Student: The target is a bacterial transposase Tn5 dimerisation domain-containing protein.

Target sequence: MAIDIVIAWQIFHLTKLGREVPDVPCTVFFEEAEWKALVSYKTQSPILTEQAPSLHEAIHMVASLGGSLGRSGDGVPGTKSMRVGLQCLEDITAMWKIMKSDSISNNPLILS

Starting minibinder sequence: MKEKIKEIIKLAGEFMEEIMKEYKKVRELPSKDEEERVKAAKKLHKNSNKKARRLFEEIEEILD

Computed backbone of the complex, before any changes:
């Protein structure tokens, strides 16, 4: 299967959903590992809040991974930024799962 | 070749029409209750991904 068509669907669906219900928790779209990996990477910290970001916040975090400047008040990130960001998130999430499932040296900074 | 591409475009168009109706339903929900909106968004997400998966499988079969 062409990976580009799956990613194109995810960009369209995520963006559209974010317009319709921007204030719901991002967990309506993102799995636990995905949004935790996203937040941990963006904050450069293994320390996570208990609350998932909103869908709006998560979308802008994803766009930031793809090179968006995160302009305030613009609303919708560009398709290229979302494409690159979602691909990057997939890799970050895979690394997050490995670190959580392996005997990582029990970093004392990890909270939640 | 050209027949396969024409069939794929038709399937994608039908898919897009169906999911756009689903987004409209969520946008036009009369309730502003957060729990109702979250429930509708989760249902939309599940249903639309299921339809997308079926579309992608059909495209693979056409191209096979």
């Amino acid at each position: 299967m062409a990976i580009d068509i799956v990613i194109a669907w995810q960009i369209f669906h995520l963006t559209k959903l974010g317009r319709e219900v921007p204030d719901v928790p991002c967990t309506v779209f993102f799995e636990e590992a995905e949004w935790k990996a996203l937040v941990s990477y963006k904050t450069q910290s293994p320390i996570l809040t208990e609350q998932a970001p909103s869908l709006h916040e998560a979308i802008h975090m994803v766009a930031s991974l793809g090179g968006s400047l995160g302009r305030s008040g613009d609303g919708v990130p560009g398709t290229k930024s979302m494409r690159v960001g979602l691909q990057c998130l997939e890799d970050i999430t895979a690394m997050w799962k490995i670190m959580k499932s392996d005997s990582i040296s029990n970093n004392p900074l990890i909270l939640s | 070749m050209k027949e396969k591409i024409k069939e794929i475009i038709k399937l994608a168009g039908e898919f897009m029409e169906e999911i756009m109706k689903e987004y409209k339903k969520v946008r036009e929900l009369p309730s502003k209750d957060e729990e109702e909106r979250v429930k509708a968004a989760k249902k939309l997400h599940k249903n639309s991904n299921k339809k997308a998966r079926r579309l992608f499988e059909e495209i693979e079969e056409i191209l096979d």

Tutor: All the structures and binding effects we discuss are computed predictions, not measurements.

Student: How would you categorise the binder substitutions S48A+A52G: affinity-enhancing, reducing or neutral?

Tutor: Affinity-reducing, by prediction, so the starting design remains our reference. Both original residues pack against target W9, and S48 also hydrogen-bonds to target H13. Alanine cannot make that bond, and glycine removes a methyl group and may loosen the binder's second helix. The variant has no reliable pose to show which matters.

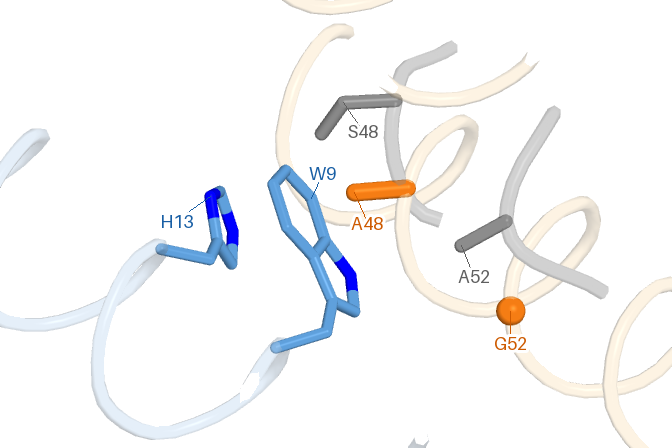
S48A+A52G beside target W9 and H13, with old side chains gray, new ones orange and target residues blue. Each close-up shows one of several predicted models, with close polar atoms joined by dashes; the text follows the consensus of the predictions, so the two can differ.

Student: Is N49Q+F56W predicted to bind the target more strongly?

Tutor: No, it appears to bind far more weakly. On the reference's second helix, N49 hydrogen-bonds to target W9, while F56 rests against target I5, V6 and W9. Both replacements are larger and might crowd this patch, though the variant cannot be placed with confidence.

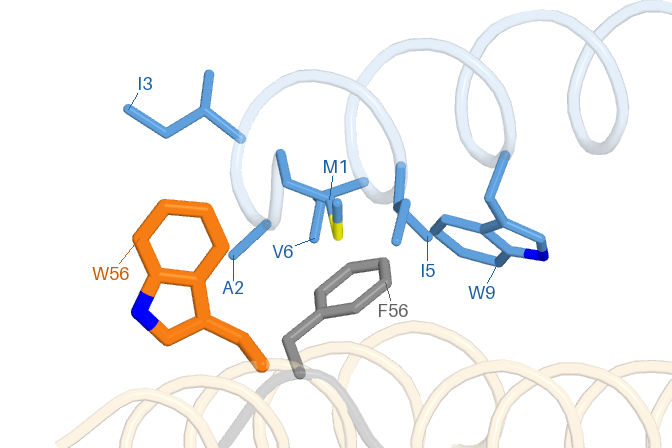
F56W with target I5, V6, W9 and neighbouring residues.

Student: In which direction is L44F+A52L+F56I predicted to shift affinity?

Tutor: Downward; affinity likely drops sharply. Binder L44 originally touches target L17, while A52 and F56 both meet target W9. The substitutions stay hydrophobic but add bulk at two sites and remove a ring at the third. Poor shape matching is plausible, although no dependable pose emerges.

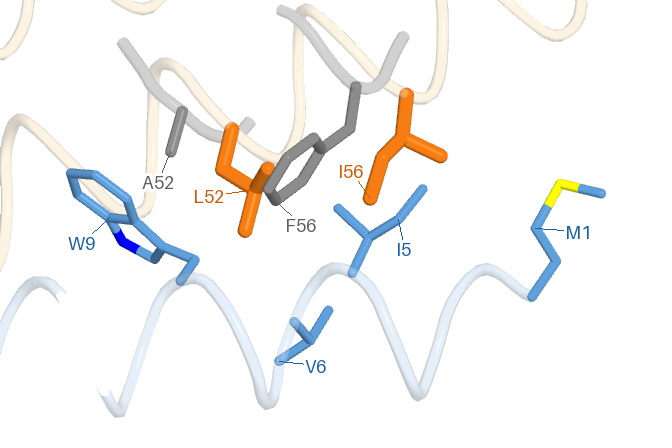
A52L+F56I near target M1, I5, V6 and W9.

Student: Does Y23M+R27Y raise, lower or preserve binding?

Tutor: It greatly lowers predicted binding. On the binder's first helix, Y23 lies against target F12, H13, K16 and L17 and hydrogen-bonds to that histidine. Binder R27 forms a salt bridge with target E20. The new contacts are uncertain, but methionine lacks the ring and hydroxyl, and tyrosine lacks the charge.

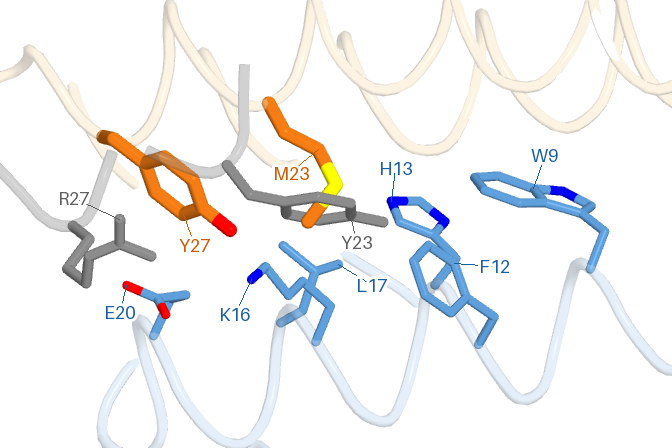
Y23M+R27Y facing target W9, F12, H13, K16, L17 and E20.

Student: Does I19L+R27S weaken or strengthen the association?

Tutor: It weakens it in the prediction. Binder I19 packs against target W9 and F12, whereas leucine only grazes the tryptophan. Serine still touches target E20 but cannot keep the salt bridge. Other contacts shift too: binder M20 and E60 gain packing, Y23 and H45 lose some, and N49 loses its hydrogen bond. The cost may therefore be spread across the interface.

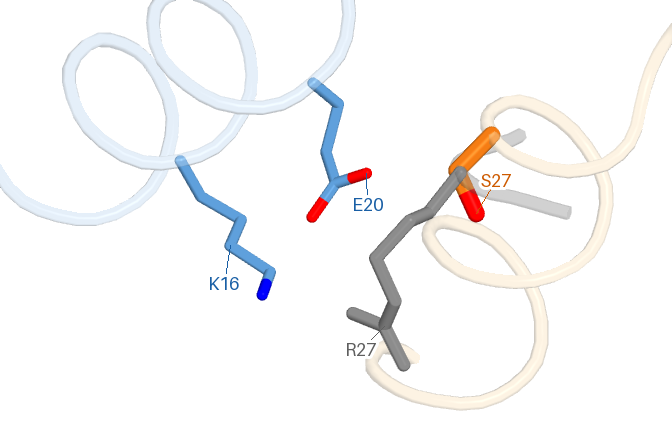
R27S beside target K16 and E20.

Student: If we swap in F15V+S48T, does the binder hold on any differently?

Tutor: Yes, it is expected to hold less well. Binder F15 reaches target W9 from the first helix, but the shorter valine makes no lasting contact. Threonine keeps serine's packing against target W9 without the hydrogen bond to target H13, and binder Y23 loses target F12. Thinner packing around these target rings may contribute.

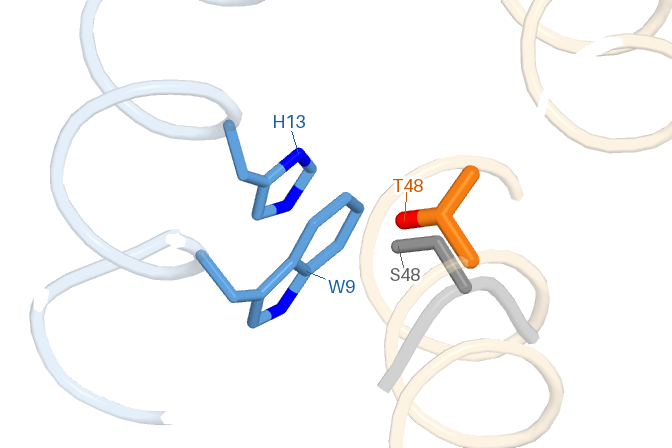
S48T with target W9 and H13.

Student: Which category does L44A+N49L fall into?

Tutor: Strongly affinity-reducing, as modelled. Alanine shortens the side chain that meets target L17, and leucine cannot supply asparagine's hydrogen bond to target W9. With no trustworthy pose, this trial cannot distinguish lost contacts from a poorly fitting leucine.

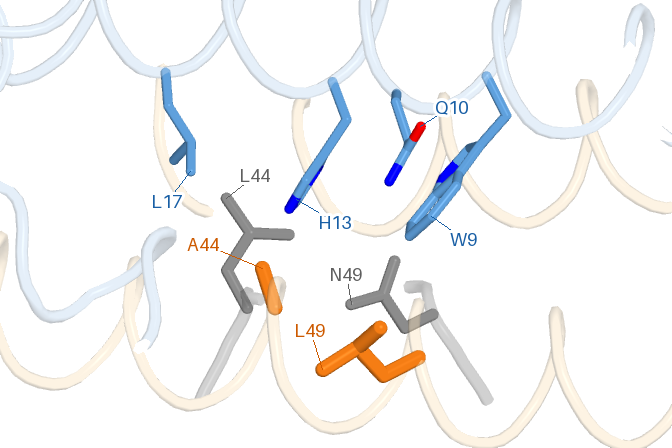
L44A+N49L near target W9, Q10, H13 and L17.

Student: Is Y23L+K42I+F56W predicted to bind more strongly?

Tutor: No, it appears much weaker. In the reference, Y23 spans the target helix around H13, K42 leans on target V28, and F56 covers target I5, V6 and W9. Removing one ring and enlarging another could spoil the fit in separate places, but the variant's placement is unresolved.

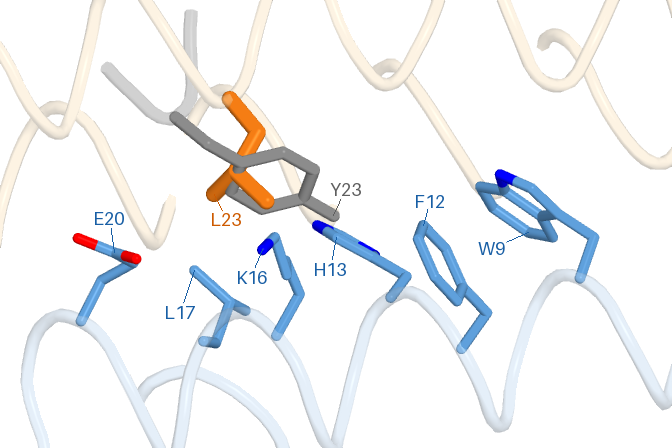
Y23L opposite target W9, F12, H13, K16, L17 and E20.

Student: Which way should F15L+N49Y move affinity?

Tutor: Downward; predicted affinity falls steeply. Binder F15 and N49 approach target W9 from different helices, one packing and the other hydrogen-bonding. Leucine offers less surface, and tyrosine needs much more room than asparagine. Either might disturb the fit, though there is no firm pose to inspect.

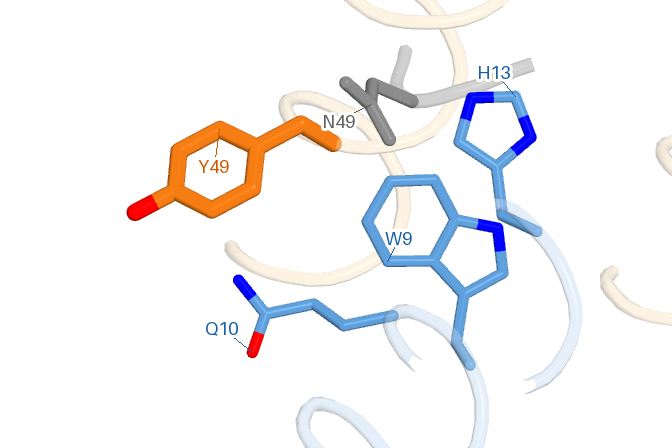
N49Y beside target W9, Q10 and H13.

Student: Would M16L+Y23Q+F56V raise, lower or preserve binding?

Tutor: Lower it substantially, the prediction says. Binder M16 and Y23 both touch target F12, and F56 covers the hydrophobic patch around target V6. Losing both aromatic rings plausibly strips away packing surface, but the new arrangement is too uncertain to blame any one substitution.

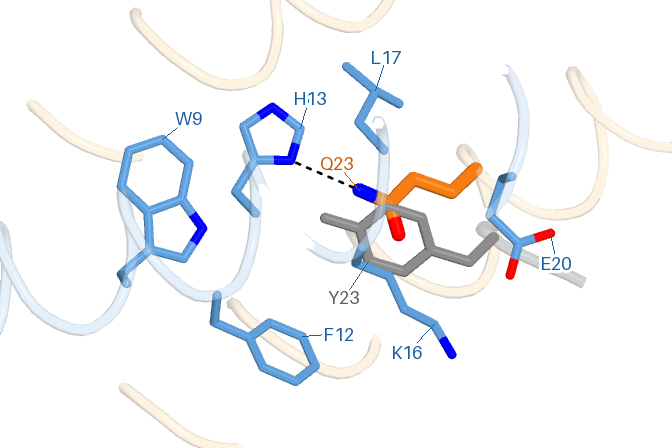
Y23Q with target W9, F12, H13, K16, L17 and E20.

Student: Does F15N+R27H+F56I strengthen or weaken the association?

Tutor: It is predicted to weaken it severely, leaving the starting design as the reference. Both binder phenylalanines that meet target W9 disappear, and the shorter, mostly neutral histidine is unlikely to keep the salt bridge to target E20. These are chemical expectations, since the variant finds no convincing pose.

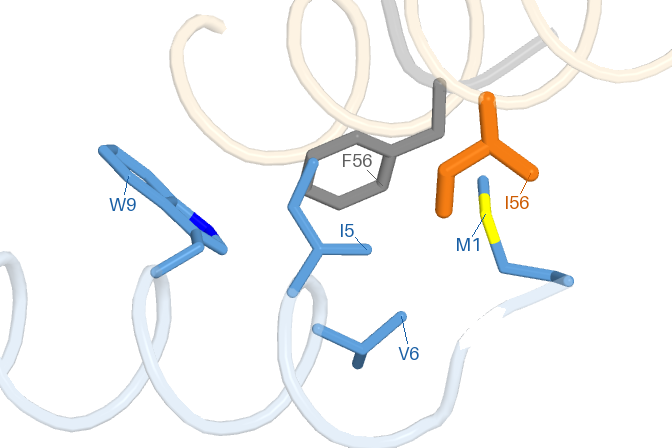
F56I near target M1, I5, V6 and W9, with the variant laid onto the reference's pose.

Student: With E34M+E61L, does the binder hold on any differently?

Tutor: Yes, it is predicted to hold on better, and it becomes the reference. On the binder's second helix, E34 only brushes target P25, whereas methionine packs against D23 and V24 in that target loop. It also removes a negative charge near acidic target D23. Binder position 61 has no persistent target contact before or after, so E34M is the likelier contributor, though the trial does not isolate it.

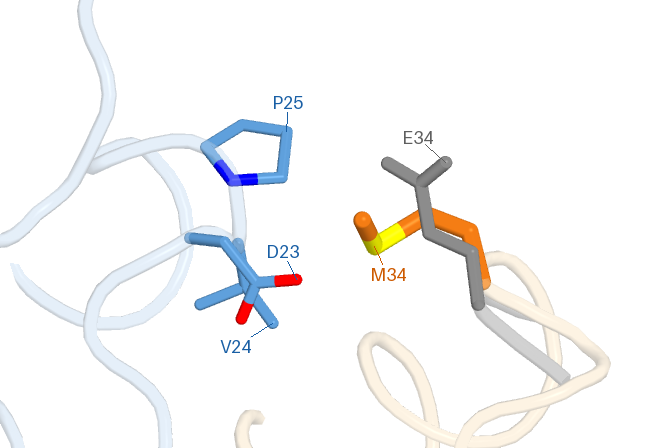
E34M beside target D23, V24 and P25.

Student: How would you categorise S48A+N49T against this reference?

Tutor: About affinity-neutral in the prediction, so it is not adopted. Alanine still packs against target W9, threonine makes no stable contact, and binder Y23 loses target L17. The original pair's hydrogen bonds to target H13 and W9 both vanish, suggesting that they are dispensable here.

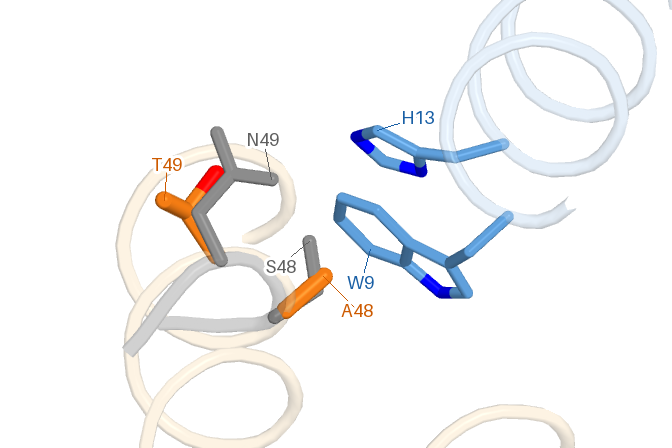
S48A+N49T with target W9 and H13.

Student: Is M20D+R27G+A52G predicted to bind more strongly?

Tutor: No, it appears far weaker. Aspartate trades methionine's packing against target K16 for a salt bridge. Binder G27 loses the salt bridge to target E20, and G52 scarcely reaches target W9. Binder Y23, H45 and F56 also lose contacts. The new charge pair apparently cannot offset the lost interactions, or perhaps the flexibility of a glycine in each helix.

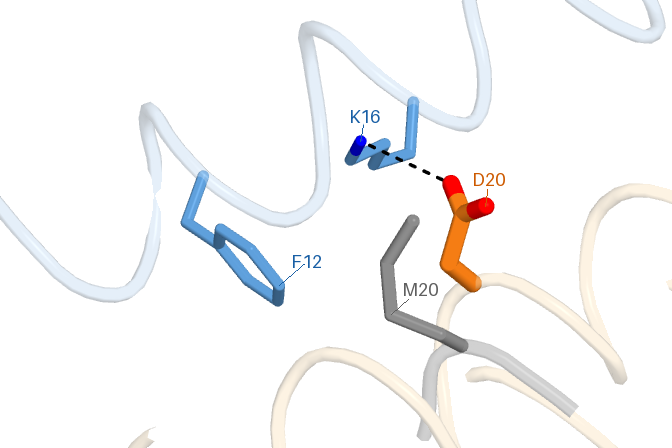
M20D near target F12 and K16.

Student: In which direction does Y23F+K42R shift affinity?

Tutor: Downward; a large drop is predicted. Phenylalanine keeps target K16, L17 and E20, but loses the packing against target F12 and H13 and the hydrogen bond to the latter. Arginine retains target V28 and adds a hydrogen bond to target T27. The missing tyrosine hydroxyl is thus the main suspect, although the substitutions come together.

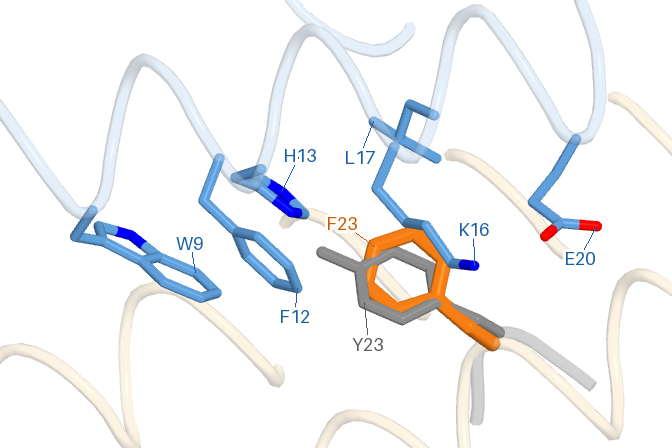
Y23F facing target W9, F12, H13, K16, L17 and E20.

Student: Does H45Y+S48F+F56V raise, lower or preserve binding?

Tutor: It lowers computed binding drastically. Binder H45 and S48 both hydrogen-bond to target H13, and H45 also rests on target V28 and F29. Larger side chains may overfill that space, while valine offers less than F56 to the patch around target V6. No reliable pose is available to confirm either idea.

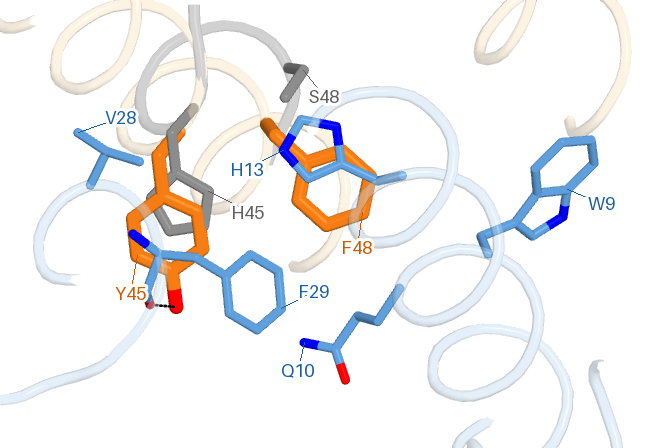
H45Y+S48F among target W9, Q10, H13, V28 and F29.

Student: Does I19L+V38T weaken or strengthen the association?

Tutor: Neither appreciably, as modelled, so the reference stays. Leucine maintains isoleucine's contact with target W9. Threonine, similar in shape to valine but more polar, keeps target P25 and lets go of target V24. This conservative pair seems tolerated.

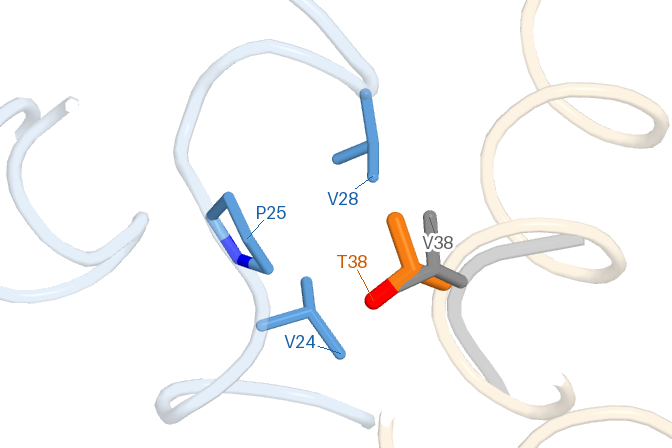
V38T beside target V24, P25 and V28.

Student: If we swap in R27G+V38T+S48A, does the hold change?

Tutor: Yes, the predicted hold improves, and these substitutions are kept. Glycine gives up the salt bridge to target E20, threonine keeps target P25 but not V24, and alanine keeps target W9 without bonding to target H13. Binder I19 also loses target W9. These contacts do not explain the gain. Removing arginine's charge near target K16 might help, as might alanine's preference for helices, but neither effect is isolated.

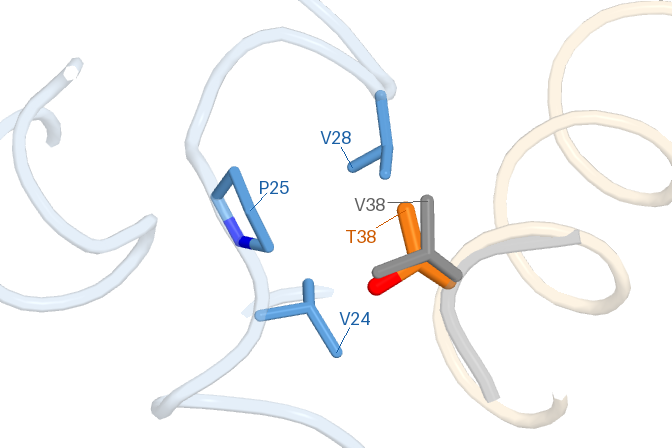
V38T with target V24, P25 and V28.

Student: Which design comes out best overall?

Tutor: The one carrying R27G+E34M+V38T+S48A+E61L. It is predicted to bind far better than the start, and its interface is modelled with confidence.

Final sequence: MKEKIKEIIKLAGEFMEEIMKEYKKVGELPSKDMEERTKAAKKLHKNANKKARRLFEEIELILD

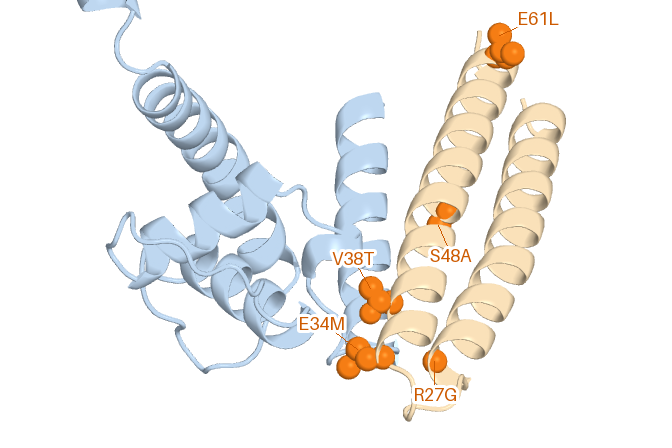
The final complex, with the target pale blue, the binder pale orange and side chains that differ from the start as orange spheres.

Student: What does this target want from a binder?

Tutor: The predictions favor a close hydrophobic fit around target W9, with phenylalanines at binder positions 15 and 56 and small alanines at 48 and 52. They favor keeping binder Y23 and H45, which combine ring packing with hydrogen bonds to target H13. Binder M16, M20 and L44 supply nonpolar surface for target F12, K16 and L17, respectively.

Along the target loop, the favored design places M34 against target D23 and V24, positive R37 beside target D23, and compact T38 on target P25. Nearby, binder A41 and K42 cover target V28. The salt bridge from binder position 27 and the hydrogen bonds from 48 and 49 appear expendable in some combinations.

The predictions argue against replacing binder F15, Y23 or F56, putting bulky side chains at 45, 48, 49 or 52, or cutting 52 down to glycine. Since every trial combines substitutions, these preferences are inferences from the overall pattern.